Side-chain requirements of a minibinder against YabP

The target is YabP, a sporulation protein from Eubacteriales, and the sequence used may represent a single domain of it. Its site is formed largely by two stretches of strand and their adjoining loops, where nonpolar side chains and accessible backbone lie among charged residues.

Target sequence: MDVKKDVVLSSNKPSNLTIENRANLSVTGVVEVIRFNEDEINLNTTMGKLTIKGKDLKMNKLDVENGDVIISGTIDSCIYSSSKREKESIIERLFR

The starting design is an 89-residue minibinder: SPLFKRRVWRFRLLFNLDPDGPVSKELRRELQEIILEFFRIFRMVAADPGIDVEKVRREMDKLKERARKLTEKNPGLSIKISFSVREVN

Folding the sequences together gives this model.
């Protein structure tokens, strides 16, 4: 009973993105993989949806529990997108 | 007294693929399908808090078997897939 609030509420992990030589990309704070192929990878992260475009993309490591992803290939772009926020005020009211 | 039982699910997927090894089209496709199916099951559970646990176990067991077969064919690949569920107050 005493630890369940901390476990349930501790989902705000940092999300970092490191790109080396446009060829190696490390992402932390990954919540889920939405799409993954050789041209495009879509990730949900604690900082929003991340779209990675490139050529010959490979996911070399995925650790869902720790939220770590390592990608290799030719990196053309990395773009974060905004989320729609229709329900956040309701959630904030319920959990005050 | 109100008794609310909540389920705490834990889903694990860990894989490593040799960055220098050859990646066939079949390996790439099958690995993509395993990863996306894992998250489909995750979303299925998230959308239905009362889902039958044995249904989820069956889906995860199918996925684990696919992963096992893929790793047998590809020595530079390791995959671990599991889940657990616990009821809490």
């Amino acid at each position: 009973m005493d630890v369940k609030k901390d476990v349930v509420l501790s989902s705000n992990k940092p999300s970092n993105l490191t790109i080396e030589n446009r060829a190696n990309l490390s992402v932390t704070g990954v919540v889920e993989v939405i799409r993954f192929n050789e041209d495009e990878i879509n990730l949900n992260t604690t900082m929003g949806k991340l779209t990675i475009k490139g050529k010959d993309l490979k996911m070399n490591k995925l650790d869902v529990e720790n939220g770590d992803v390592i990608i290799s290939g030719t990196i053309d772009s990395c773009i974060y997108s905004s989320s729609k926020r229709e329900k956040e005020s309701i959630i904030e009211r319920l959990f005050r | 007294s109100p008794l609310f039982k909540r389920r705490v699910w834990r889903f694990r997927l860990l894989f490593n693929l040799d960055p220098d090894g050859p990646v066939s089209k079949e390996l790439r496709r099958e690995l993509q399908e395993i990863i996306l199916e894992f998250f489909r099951i995750f979303r299925m559970v998230a959308a239905d808090p009362g889902i039958d646990v044995e249904k989820v176990r069956r889906e995860m067991d199918k996925l684990k078997e696919r992963a096992r077969k893929l790793t047998e064919k590809n020595p530079g690949l390791s995959i671990k897939i599991s889940f657990s569920v616990r009821e809490v107050n």

All structures and effects described here are computed rather than measured, each outcome resting on an assessment of a predicted interface.

At the start, L13, F15 and L17 in the binder's first strand form backbone hydrogen bonds with target V64, L62 and N60, respectively. The binder's first helix lays I35, F38 and F39 across a nonpolar patch made of target V33, F36, L62 and V64. Each variant is compared with its parent, the best design up to that point.

The first variant combines Q32N, L36I and F38M in the first helix, and predicted binding is weaker. In the parent, Q32 rests on target F36 and hydrogen-bonds to its backbone, L36 grazes target V33 to R35, and F38 covers target V64. The variant cannot be placed reliably, so the shorter reach of asparagine and the loss of an aromatic ring are only possible causes.

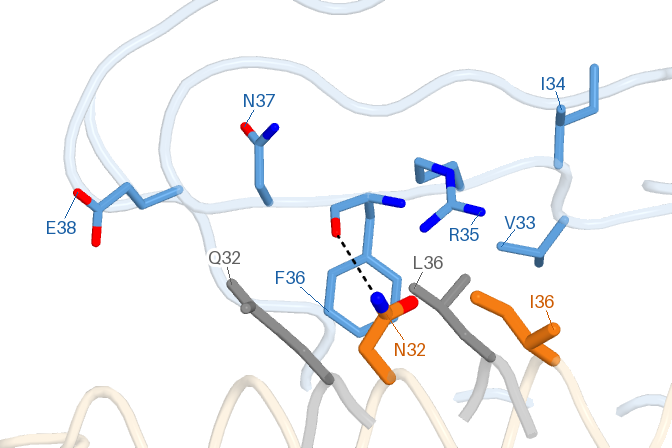
Q32N and L36I beside target V33 to E38, with old side chains in gray, new ones in orange and target residues in blue. The close-ups each come from a single predicted structure, whose polar contacts are dashed; the description keeps to bonds found in a majority of the models.

With F15L in the first strand and R28M and Q32E in the helix, predicted affinity rises sharply. L15 keeps the backbone bond to target L62 but gives up the ring's packing along M59 to L62. R28 lay against target E38 and formed a salt bridge with D56, whereas M28 meets target F36, N37 and K58. E32 stays on F36, here without the hydrogen bond. Binder L31 also gains contact with F36, and binder L17 with K58. Better nonpolar coverage of F36 is a plausible explanation, although no substitution can be credited alone. All three are carried forward.

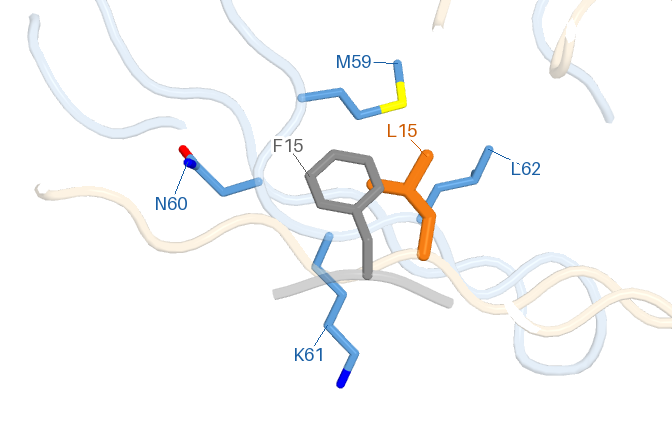
F15L with target M59, N60, K61 and L62.

Pairing F11L in the strand with K25G in the helix makes the modelled interaction much weaker. F11 had a backbone bond to target M1 and leaned on V3, while L11 holds no lasting contact. K25 formed a salt bridge with target E38, which G25 hardly reaches. Either loss could matter, and glycine may also loosen the helix.

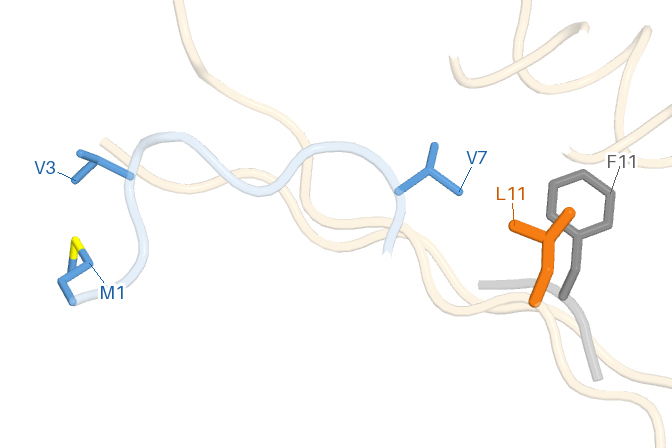
F11L with target M1, V3 and V7.

L31M, alone in the helix, strengthens predicted binding and gives the next parent. Both leucine and methionine sit against target F36, and binder L17 loses its contact with target K58, so the contacts do not explain the gain. The unbranched, flexible methionine may simply fit the ring better while keeping the position nonpolar.

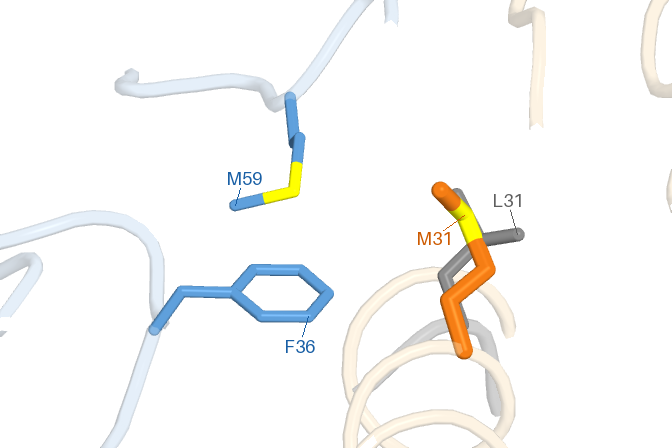
L31M with target F36 and M59.

When N16V in the strand accompanies M31K, predicted affinity falls. Position 16 only brushes target N60 and K61 with either side chain. K31 trades packing against target F36 for a hydrogen bond to the backbone of M59. Binder M28 also leaves F36, K25 leaves target E38, and L17 loses a hydrogen bond to target N60. A charge at position 31 probably disturbs the nonpolar cluster around F36, although it is not tested alone.

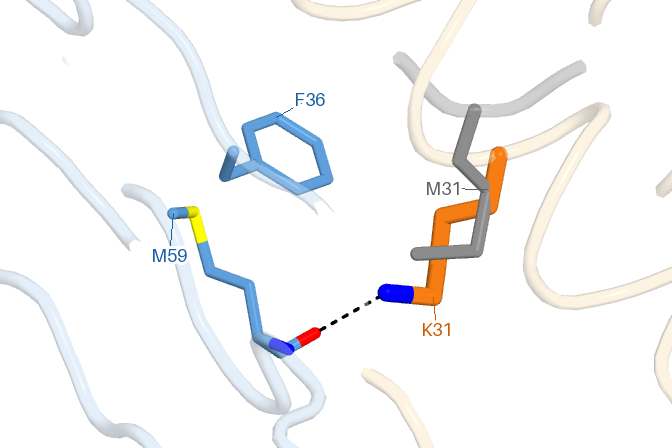
M31K with target F36 and M59.

The next variant carries F38V and F39R in the helix and V88R in the second strand, and its predicted binding is far weaker. V38 no longer holds target V64. F39 spanned target E32, V33 and V64, whereas R39 keeps only the packing against E32 and adds a hydrogen bond to the V33 backbone. The binder shifts, and its L36 loses target I34. Since position 88 has no stable contact in either form, removal of the two rings from the nonpolar patch is the likelier cause.

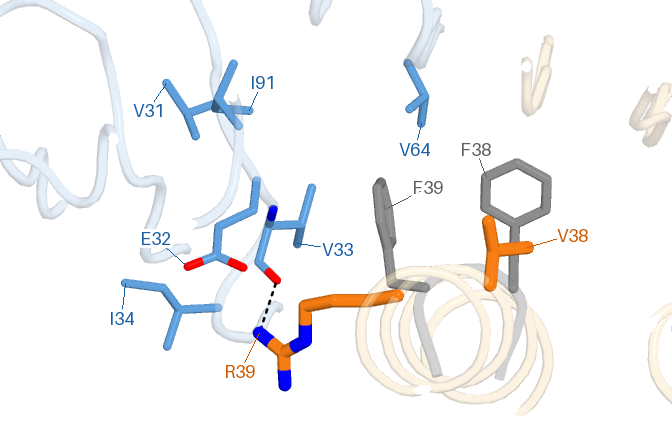
F39R and F38V with target residues including E32, V33, I34 and V64.

R7K, R10D and L15A, all in the first strand, greatly weaken the modelled interaction. In the parent, R7 lightly touches target D6, R10 forms a salt bridge with target E65, and L15 pairs with the L62 backbone. No dependable arrangement emerges for the variant. Aspartate may repel E65, and alanine may support the strand less well than leucine, but these effects cannot be separated.

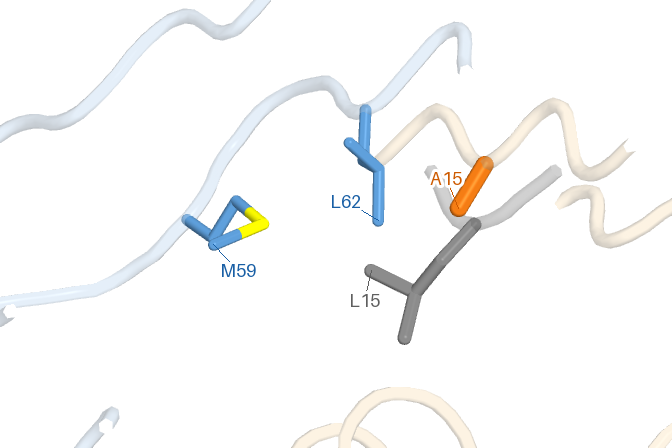
L15A with target M59 and L62.

Combining R7K with L13R in the same strand lowers predicted affinity steeply and leaves the binder's position uncertain. R7 has only its marginal contact with target D6, whereas L13 nestles against target L62 and V64 and shares a backbone bond with the latter. Placing a charge among these nonpolar residues seems more damaging than exchanging one basic side chain for another, though R7K is never isolated.

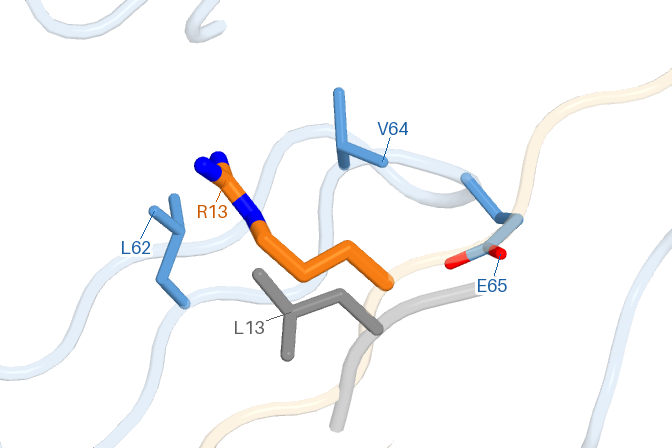
L13R with target L62, V64 and E65.

G21A, in the loop between strand and helix, leaves predicted binding essentially unchanged. Glycine makes no persistent contact and alanine just grazes target K58, which suggests that the added methyl group lies at the margin of the interface. The parent keeps G21.

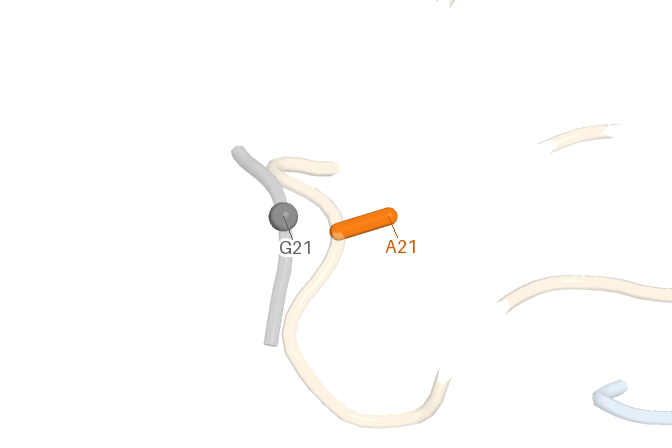
G21A, with no target residue near enough to be drawn.

With L17V in the strand and V23I in the loop, the modelled interaction becomes much weaker. L17 held target N60 through both packing and backbone hydrogen bonds, and V23 lay against target K58. The variant yields no trustworthy complex. Both substitutions preserve nonpolar character, so length or branching appears to matter at one or both positions.

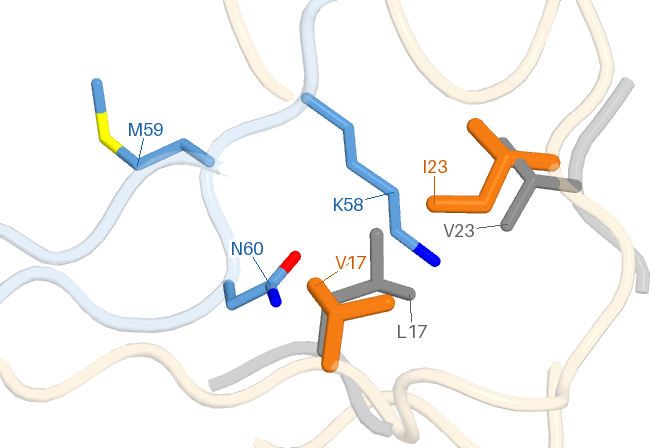
L17V and V23I with target K58, M59 and N60.

L13A in the strand and K25Q in the helix together bring a large fall in predicted affinity. The parent's L13 covers target L62 and V64, and its K25 lies against target E38, but the new contacts cannot be assigned with confidence. Alanine would leave the nonpolar pair less covered, and glutamine would remove a favorable charge near E38, so both may contribute.

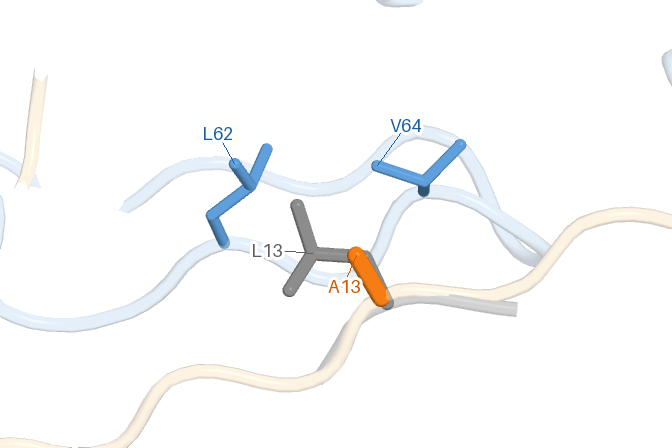
L13A, superimposed on the parent's pose, with target L62 and V64.

The single strand substitution L15R makes predicted binding far weaker. Leucine's one steady contact was its backbone bond to target L62, yet with arginine the binder finds no well-defined placement. A long, charged side chain is presumably hard to accommodate near target M59 and L62, where both phenylalanine and leucine allow the strands to pair.

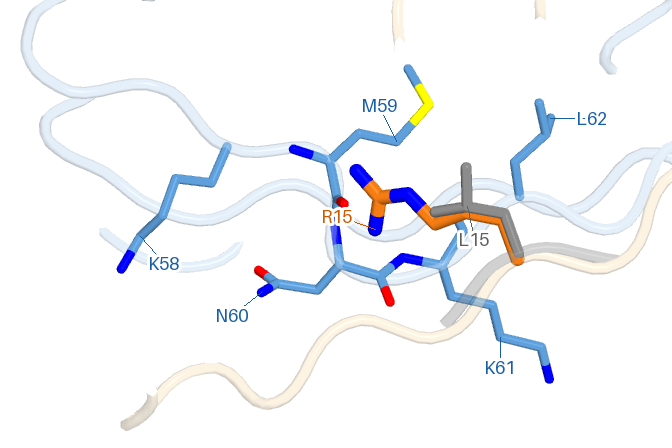
L15R, superimposed on the parent's pose, with target K58 to L62.

For the helix variant K25N, M28W and F39W, predicted affinity drops heavily. In the parent, K25 meets target E38, M28 meets F36 and K58, and F39 meets E32, V33 and V64. The variant's geometry is too uncertain to show what replaces these contacts. The tryptophans may be too bulky, and asparagine lacks lysine's reach and charge.

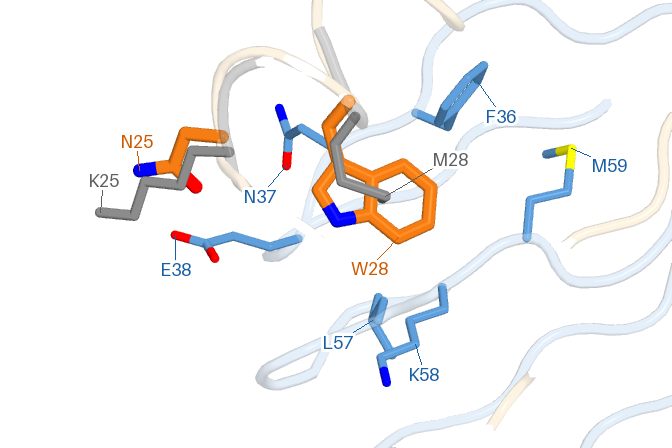
M28W and K25N with target residues including F36, N37, E38 and K58.

Introducing R6K in the strand with E32F and I35V in the helix weakens the modelled interaction severely. Position 6 goes from no stable contact to a glancing one with target K4. F32 spreads over target V33 to F36 but lacks the hydrogen bond to the F36 backbone that binder E32 makes in this parent. V35 keeps target V33 and L62 but loses F36, while binder M31 also loses F36 and binder L36 loses target I34. The new ring's broader contact apparently cannot make up for these losses.

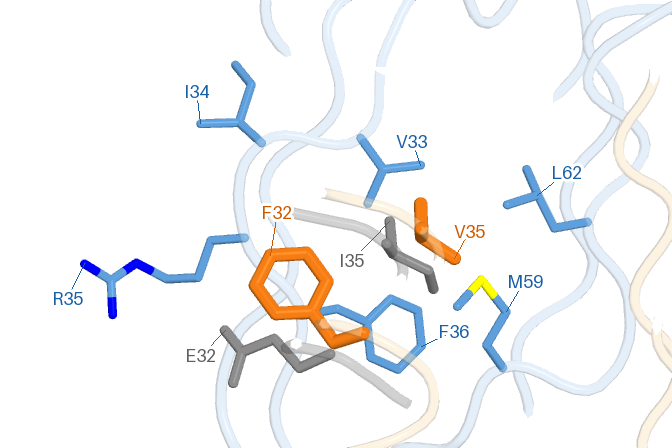
E32F and I35V with target V33 to F36, M59 and L62.

N16V in the strand is next paired with F42R in the helix, and predicted binding is stronger. V16, like asparagine, only skims target N60 and K61. F42 had no consistent contact, whereas R42 lies along target V7 and L9 and hydrogen-bonds to the V31 backbone, a role suited to arginine's aliphatic stem and polar tip. Binder R6 gains a hydrogen bond to the target K5 backbone, W9 pairs with target V8, and R10 settles against V8 while losing its salt bridge with E65. These contacts suggest that R42 helps secure the target's N-terminal segment, although valine's preference for strands could also contribute. Both substitutions enter the parent.

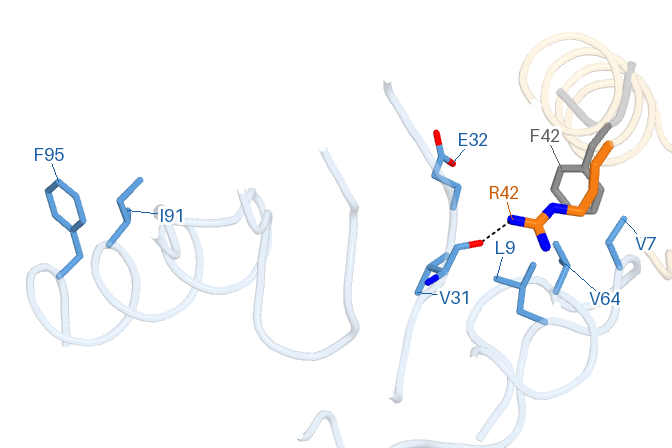
F42R with target residues including V7, L9, V31 and E32.

With F38Y and A46G in the helix, predicted affinity falls. Y38 still contacts target V64, and G46 loses alanine's faint contact with target V7. Binder R6 loses its bonds to target K5 and D6, and W9 loses its backbone pairing with D6. Glycine may loosen the helix beside the N-terminal segment, but an effect of the tyrosine hydroxyl cannot be excluded.

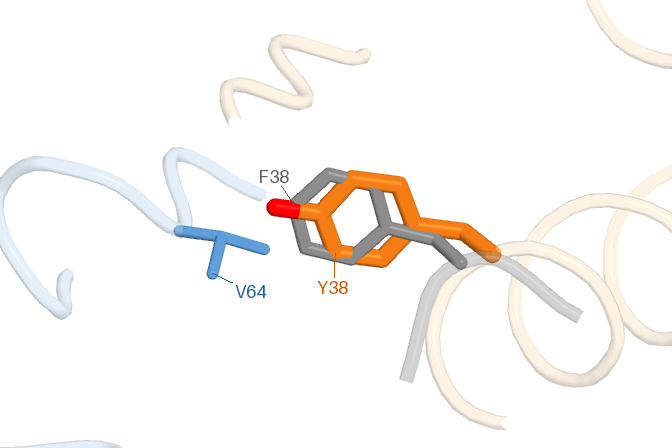
F38Y with target V64.

The best design overall carries F15L, N16V, R28M, L31M, Q32E and F42R. Its interface is modelled with confidence, and its predicted binding is far stronger than that of the starting design.

Final sequence: SPLFKRRVWRFRLLLVLDPDGPVSKELMREMEEIILEFFRIRRMVAADPGIDVEKVRREMDKLKERARKLTEKNPGLSIKISFSVREVN

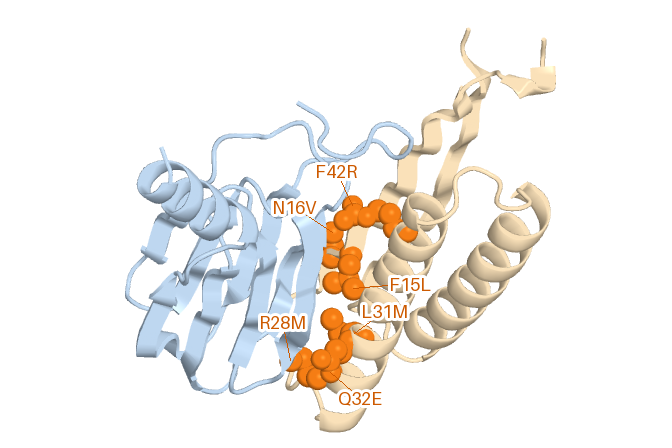
The final complex, with the target in pale blue, the binder in pale orange and side chains that differ from the start as orange spheres.

The predictions favor a binder that pairs a strand with target N60, L62 and V64 and covers the neighboring nonpolar patch with a helix. On the strand, they favor leucine at positions 13, 15 and 17. On the helix, they favor methionine at 28 and 31 and isoleucine at 35 around target F36, a polar residue at 32 that can reach its backbone, and phenylalanine at 38 and 39 over target V64 and V33. Basic binder residues at 12, 25 and 43 complement target E65, E38 and E32, respectively, while R42 joins R6, W9 and R10 in holding the target's N-terminal segment.

Of these preferences, only methionine over leucine at 31 and leucine over arginine at 15 rest on single substitutions, and the others are inferred from combined changes or modelled contacts. With that caution, the predictions argue against charge at binder positions 13, 15, 31 and 39, shortened side chains at the nonpolar contacts, oversized rings at 28, 32 and 39, and glycine within the helix.